# Designing a minibinder for an N-6 DNA methylase

The target is an N-6 DNA methylase from Lactobacillaceae, or possibly one domain of it. Its site combines helices and loops, with hydrophobic side chains, exposed backbone and charges of both signs. All structures and binding effects described here come from computation, and none has been measured in a laboratory.

Target sequence: MIKDIAILVEGSAEEAIIDVLIKFDKLIFSSSRLIDEGPIRIRNASEFERKKLNHRFDKQISVYRILDSKNEKFKIKKEFAFKIDKIISLYTTPEIEMLFITYFGDYGKFTQSQGGKRGIKPSTYCKENYKKYITNVKSYQSVYDFWSQRPDDLVNTIRDYARLSPNDDDDTLLAILK

Starting binder, 69 residues: GEPTAEQRRELRRRFRARLEALREEARRARRGGYGDDDDDDDDDDAADAEASLVAFDEYLKDYAALAAQ

Co-folded model of the target and the binder:
Amino acid sequence: MIKDIAILVEGSAEEAIIDVLIKFDKLIFSSSRLIDEGPIRIRNASEFERKKLNHRFDKQISVYRILDSKNEKFKIKKEFAFKIDKIISLYTTPEIEMLFITYFGDYGKFTQSQGGKRGIKPSTYCKENYKKYITNVKSYQSVYDFWSQRPDDLVNTIRDYARLSPNDDDDTLLAILK
Amino acid sequence: GEPTAEQRRELRRRFRARLEALREEARRARRGGYGDDDDDDDDDDAADAEASLVAFDEYLKDYAALAAQ
């Protein structure tokens, strides 16, 4: 199979979630098309160029970046641009931990807990409310263990949050789910 | 009940506009407060994360208000 997809993630929680989706065949593209056969922990374009684009490819690469915010500088240099088909950003705004809050049915409670001058981070809410279910919401292993036991629930939660989130469906993880 | 598809579209448009405004304010404040020193991208990431959280909080409040109708 020709490798032509790169999935870039920023952190351990995103990496774990993508790995669960790959393991249970929930993505619209085969894992054999992924250049690392999994997600890639690379945040900026120069690192991606240096580590992943410095060899010959049979096909241009489509890059999917999993991000928690829209303000990301990711500019491929001209000498590498011919290797890239497209760069698509998929947003987990404000944090990927909204999937836990959505899964537990607590979107309304989380909304009501937002007060004062600034909102409470989803990860902070999860640490305070779900510690008996999830040891560490920022840990690869904790996140992977939680979702790998319930992969269909993960898919349904991503769909539910796409409906609830401030991002358009095509700009969320929904875009790459079967 | 749940917001309609058209209501969600409007909330999302307001979220995008608010987020952009907050980020622009933060960039101007850093440049205006420190003159031309702008070679630390880590400060931009923290400001961007904060802007996202503020805009999201406003989005949640608007969503809840529509759902209560």

Two binder helices face the target. Each variant is made from and compared with the reference, the best design so far, which is initially the starting binder. All changes are to the binder.

## L53D

L53, in helix 2, rests against the target's K121. What happens with aspartate beside that lysine?

Predicted affinity decreases, and the reference stays. The variant cannot be placed reliably on the target. Leucine may supply nonpolar contact that a short, charged side chain cannot replace.

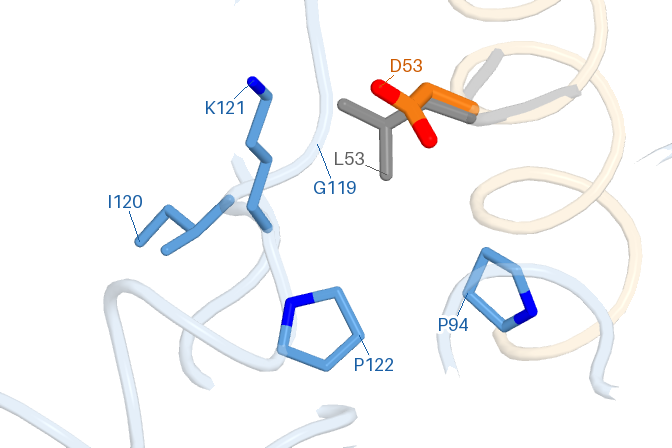
L53D laid onto the earlier design's pose, with the old side chain gray, the new one orange, and target residues including P94 and K121 blue. These views use one predicted model apiece and draw its polar contacts as dashes; the discussion ignores those that don't recur across predictions.

## R12N and Y59A

R12, in helix 1, hydrogen-bonds to the target backbone at A162, R163, S165 and N167. Y59, in helix 2, does so at L164 and S165, and both touch the target's P166. How do smaller residues fare?

The pair is predicted to be damaging and is dropped. No dependable binding arrangement emerges. Lost backbone bonds are a plausible cause, but the two changes cannot be separated.

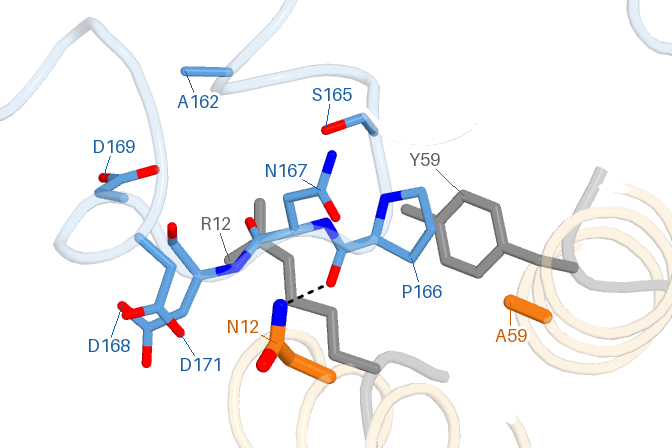
R12N and Y59A, with target residues including A162, S165, P166 and N167.

## L53F

What if L53, which touches the target's K121, becomes aromatic?

Predicted affinity increases, making this the reference. F53 keeps that contact and adds the target's P94 and E95. The broad ring probably covers more of the nonpolar surface offered by proline and the stem of lysine.

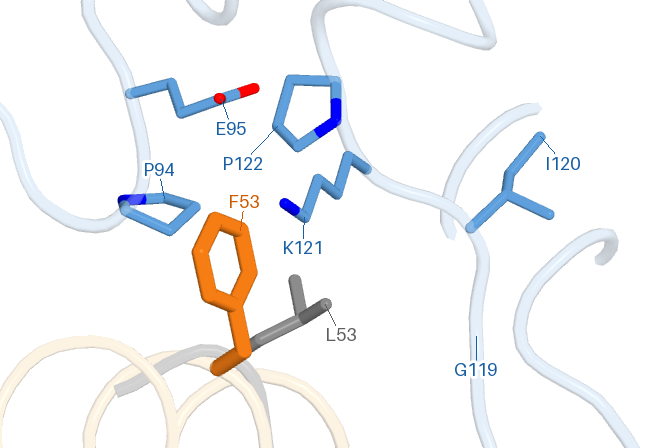
L53F beside target residues including P94, E95 and K121.

## Y59D

Y59 lies along the target's L164, S165 and P166, bonding to the backbone of the first two. What does aspartate do here?

Predicted affinity decreases sharply, so the reference keeps tyrosine. The variant's placement is uncertain. Aspartate likely lacks both the reach for those bonds and the surface to cover leucine and proline.

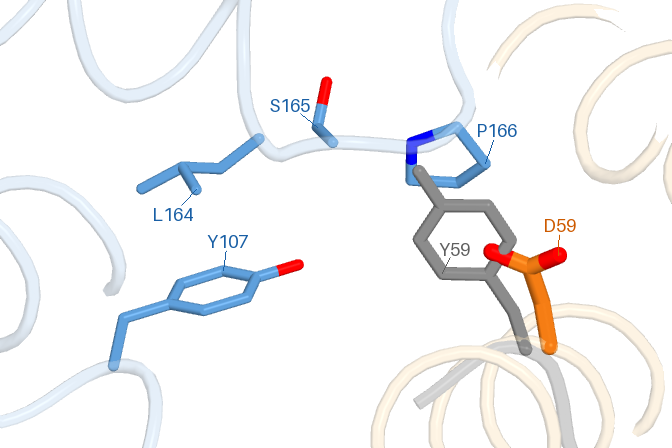
Y59D with the target's Y107, L164, S165 and P166.

## D39E and L60S

D39 sits in a binder loop without lasting target contact, while L60, in helix 2, meets the target's Y107, F110, T111 and Q114. What follows from lengthening one and shrinking the other?

Predicted affinity increases greatly, and both changes enter the reference. E39 remains free, S60 only grazes Y107 and T111, and the binder's K61 gains contact with Q114. Serine may relieve crowding, but the contacts do not readily explain so large a gain, and neither change is tested alone.

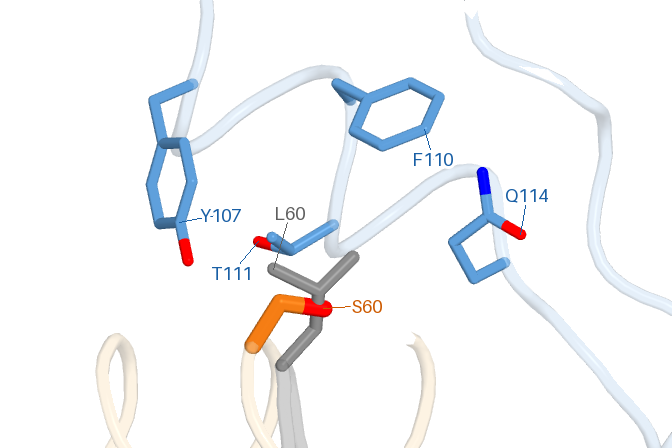
L60S facing the target's Y107, F110, T111 and Q114.

## E10A and D48S

E10, in helix 1, has no regular target partner, and D48, in helix 2, brushes the target's N71. Does removing these two charges matter?

The pair is predicted to be tolerated, without gain, so the reference stands. Neither new residue holds a target contact, suggesting that these acids contribute little.

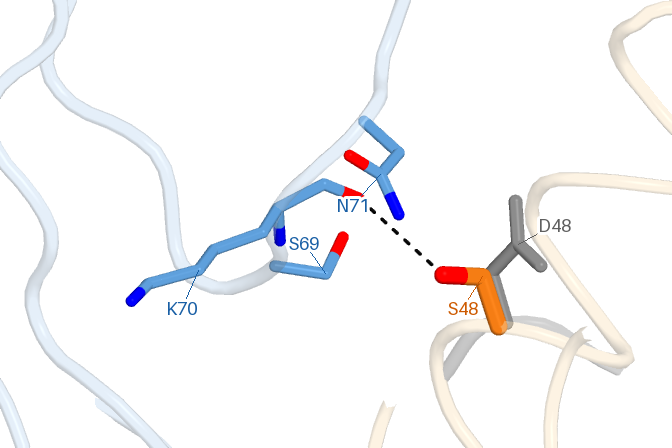
D48S near the target's S69, K70 and N71.

## A49E

A49, in helix 2, makes no persistent contact with the target. What does a longer, acidic side chain do?

Predicted affinity is about the same, and the change is not kept. E49 forms a salt bridge with the target's K121, while the binder's D41 loses one with K73. These may offset each other, or an exposed ion pair may simply be worth little in water.

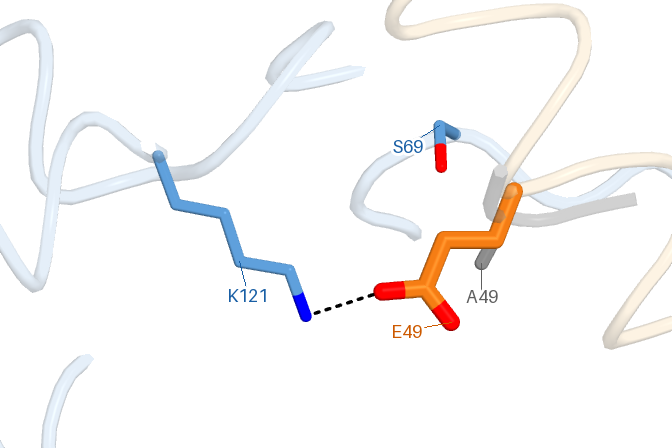
A49E with the target's S69 and K121.

## R12D

In the reference, R12 bonds to the target backbone at A162, S165 and N167 and leans on P166 and N167. What comes of reversing its charge?

The change is predicted to be severely damaging and is discarded. D12 still touches P166, but loses the backbone bonds and sits near the target's D168. Aspartate's side chain cannot donate hydrogen bonds as arginine's does, and repulsion probably adds to the cost. New hydrogen bonds from the binder's R8, R23 and D45 do not compensate.

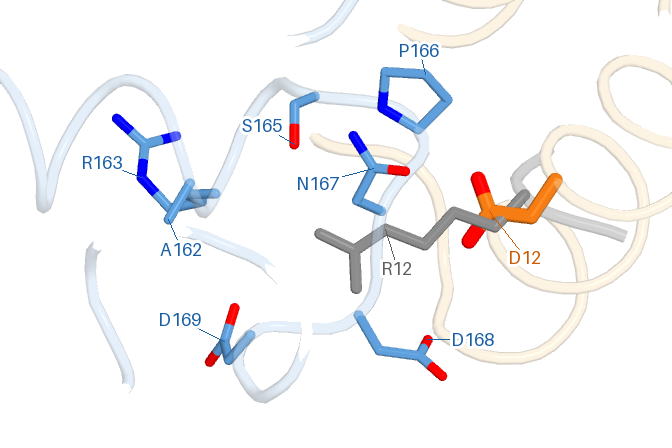
R12D beside the target segment that includes A162, P166 and D168.

## F15M and R27L

In helix 1, F15 presses against the target's T93 and P166, whereas R27 has no stable partner. How do methionine and leucine compare?

A large decrease in predicted affinity leaves the reference in place. M15 retains only P166, and L27 stays unengaged. The binder also loses the D41 bridge to K73 and the K61 contact with Q114. Loss of the rigid ring is the likelier cause, though this pair does not isolate it.

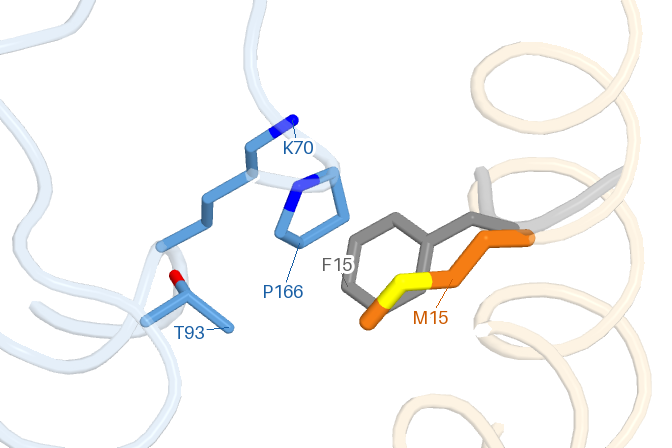
F15M with the target's K70, T93 and P166.

## R27V

R27 has no sustained contact with the target. What happens when it alone becomes valine?

Predicted affinity hardly moves, and the reference is retained. V27 likewise finds no partner. Arginine seems dispensable here, which strengthens the suspicion that F15M causes the preceding loss, although valine is not leucine.

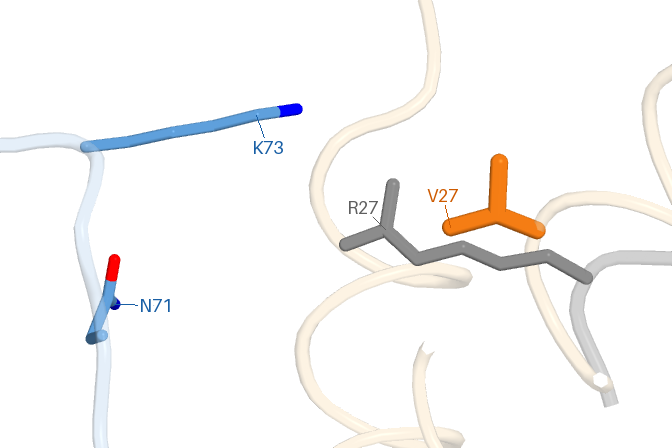
R27V with the target's N71 and K73.

## F53A and D57E

F53 covers the target's P94, K121 and P122, and D57, a turn along helix 2, touches Q114. What is the effect of trimming the ring and extending the acid?

Predicted affinity decreases, and neither change is kept. A53 loses those contacts, while E57 only skims the target from Q114 to G119. The binder's D41 and K61 also lose their hold on K73 and Q114, respectively. Uncovering the proline patch plausibly explains the result, though D57E may contribute.

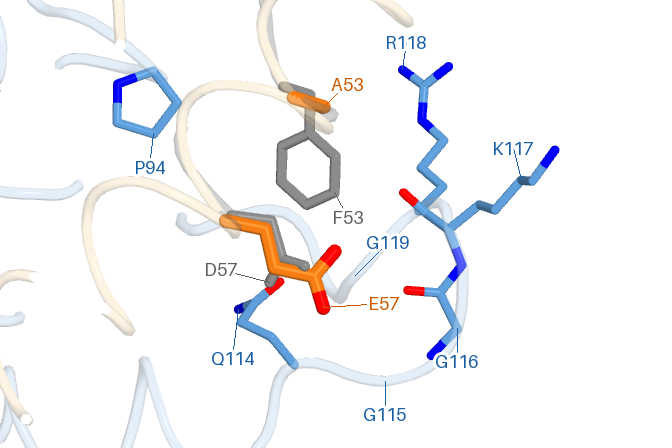
F53A and D57E with the target's P94 and Q114 through G119.

## E2K and S52N

E2, in the binder's opening loop, lightly touches the target's R163. S52, in helix 2, grazes D68 and T93. What do lysine and asparagine bring?

Both together are predicted to be tolerated, with no advantage over the reference, which stays. K2 is unengaged, while N52 bonds to the target backbone at D68 and P94 and touches S69. The binder's E50 gains contact with R118, and its D41 loses the K73 bridge. The new bonds may merely repay the cost of displacing water.

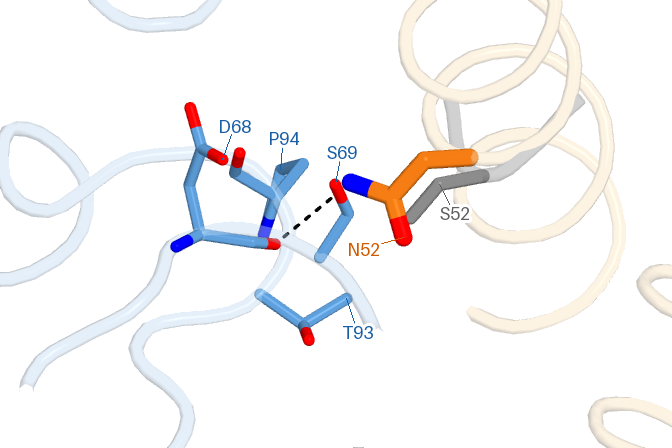
S52N among the target's D68, S69, T93 and P94.

## R12H and D41E

R12 bonds to the target backbone at A162, S165 and N167, and D41, in helix 2, pairs with the target's K73. How does the binder respond to histidine and glutamate?

Predicted affinity is essentially unchanged, as is the reference. H12 keeps the S165 bond, touches P166 and N167, and hydrogen-bonds to D168, while the binder's R8 picks up the A162 backbone. E41 disengages, and the binder's F56 and K61 lose contact with M98 and Q114, respectively. Histidine, helped by R8, appears to preserve enough bonding to stand in for arginine.

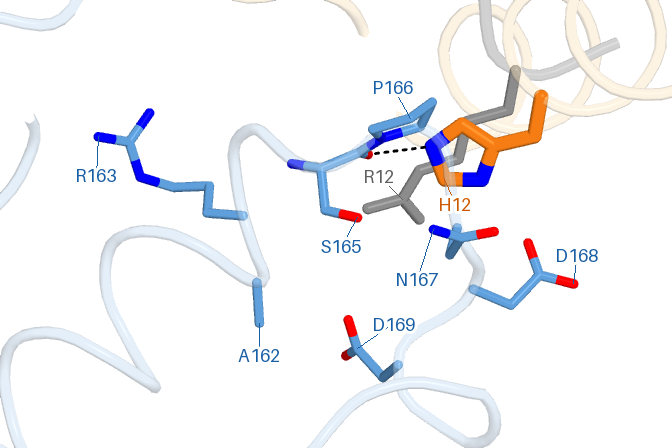
R12H beside target residues including A162, S165 and D168.

## D57S and K61L

D57 and K61, in helix 2, both touch the target's Q114, and K61 also bonds to its backbone. What does replacing both do?

The replacements are predicted to be tolerated, but bring no gain and are not adopted. S57 only brushes the target's Q114 and G116, and L61 just reaches T111. Close contact with Q114 therefore seems dispensable.

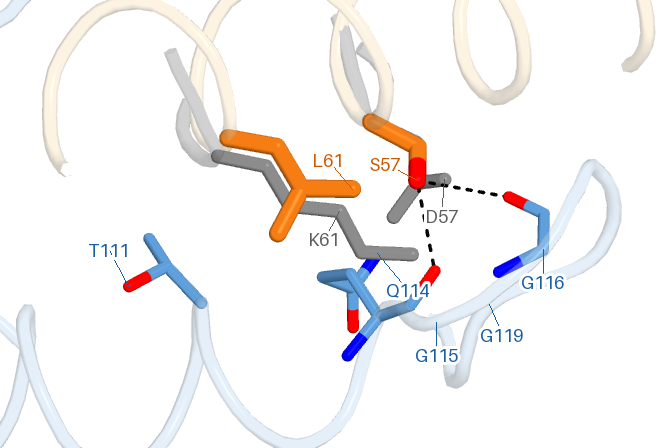
D57S and K61L near target residues including T111, Q114 and G116.

## F53L and D57R

F53 sits against the target's P94, K121 and P122, with D57 against Q114. What if leucine returns alongside an arginine?

Predicted affinity stays about level, and the reference holds. L53 touches P94 and K121, R57 bonds to the target backbone from Q114 to K117, and the binder's K61 leaves Q114. Since phenylalanine alone outperforms leucine in the earlier comparison, arginine's bonds may be compensating for the missing ring.

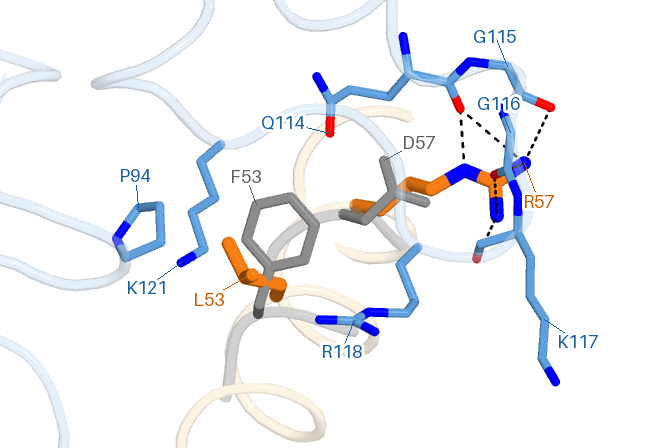
F53L and D57R with target residues including P94, Q114, K117 and K121.

## A49E and A64M

A49 lacks a consistent target contact, and A64, late in helix 2, just reaches the target's T111. What happens when both grow?

The combination is predicted to be advantageous and becomes the reference. M64 lies across the target's Y107, G108 and T111, while the binder's S60 settles against Y107 and its K61 against T111. E49 bridges to the target's K121 but also approaches the like-charged E95. Because A49E alone makes little difference to the same reference, methionine likely supplies the gain by covering more of this target helix.

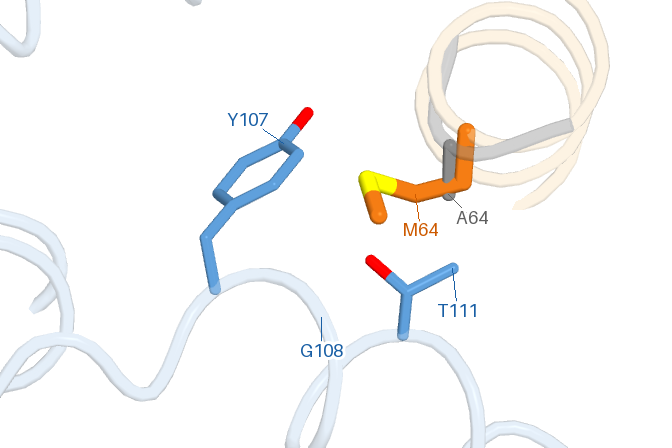
A64M facing the target's Y107, G108 and T111.

## F15I and D41N

F15 now touches the target's P166, and D41 has no lasting partner. How do a branched side chain and a neutral amide fare?

Predicted affinity decreases, so the pair is set aside. I15 still meets P166 and N41 remains free, leaving the loss unexplained by contacts. A preference for a flat ring at position 15 would fit both this variant and the one with methionine, though neither isolates it.

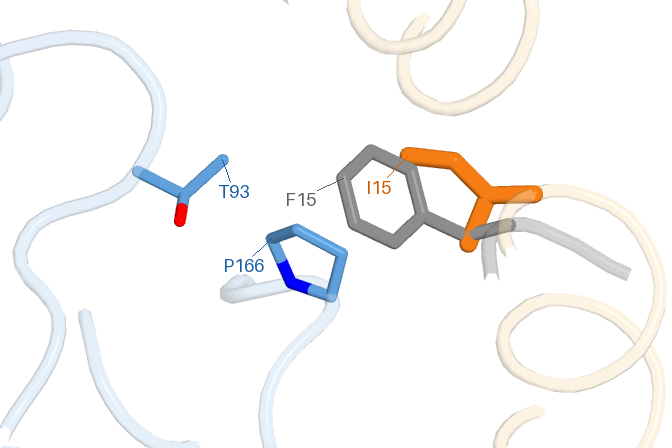
F15I with the target's T93 and P166.

## D57V

D57 rests on the target's Q114. Does it matter if this acid becomes hydrophobic?

Valine is predicted to be tolerated, without improving on the reference, and is not kept. V57 also touches Q114, suggesting that the contact needs no charge.

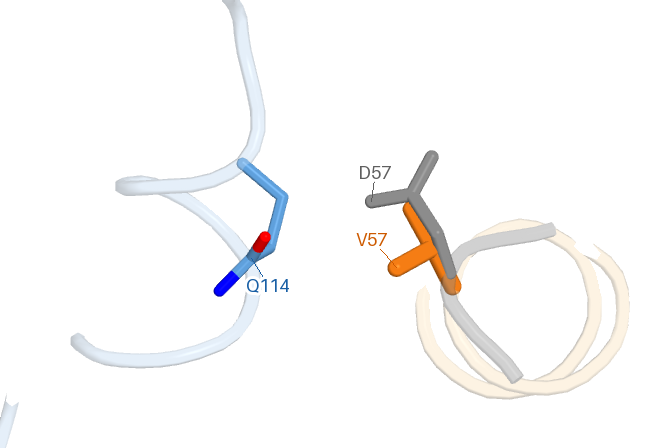
D57V beside the target's Q114.

## The resulting design

The best design carries D39E, A49E, L53F, L60S and A64M. Its predicted affinity is far higher than the starting binder's, and its interface is modelled with confidence.

Final sequence: GEPTAEQRRELRRRFRARLEALREEARRARRGGYGDDDEDDDDDDAADEEASFVAFDEYSKDYMALAAQ

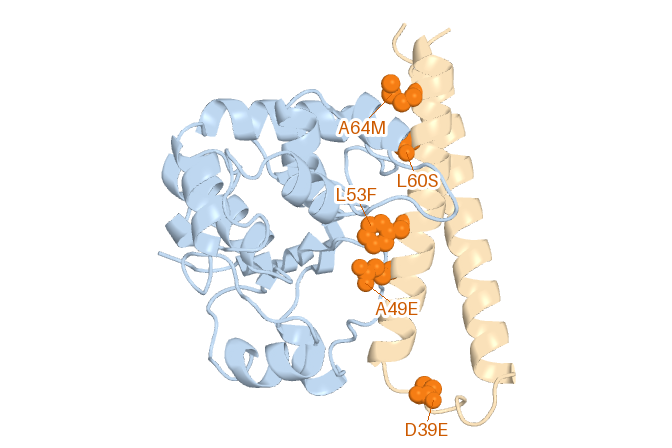
The whole final complex, with the target pale blue, the binder pale orange, and side chains that differ from the start as orange spheres.

## What this target wants from a binder

The predictions favor a binder that surrounds the target's P166 and bonds to the neighboring backbone. That means a hydrogen-bond donor with suitable reach at binder position 12, arginine or possibly histidine, tyrosine at 59, and probably phenylalanine at 15. The binder's F56 and Y63 add aromatic contact, and its R16 and E50 pair with the target's D168 and R118, though none of these four is varied.

Along helix 2, the predictions favor a large hydrophobic residue at 53, preferably phenylalanine, against the target's P94 and K121, and methionine at 64 against Y107 and T111. Serine at 60 is favored in company with E39. Positions 10, 27, 48 and 57 appear permissive.

The changes to avoid are aspartate at 12, 53 or 59 and, less certainly, alanine at 53 or loss of the ring at 15. An extra salt bridge or hydrogen bond does not by itself ensure higher predicted affinity.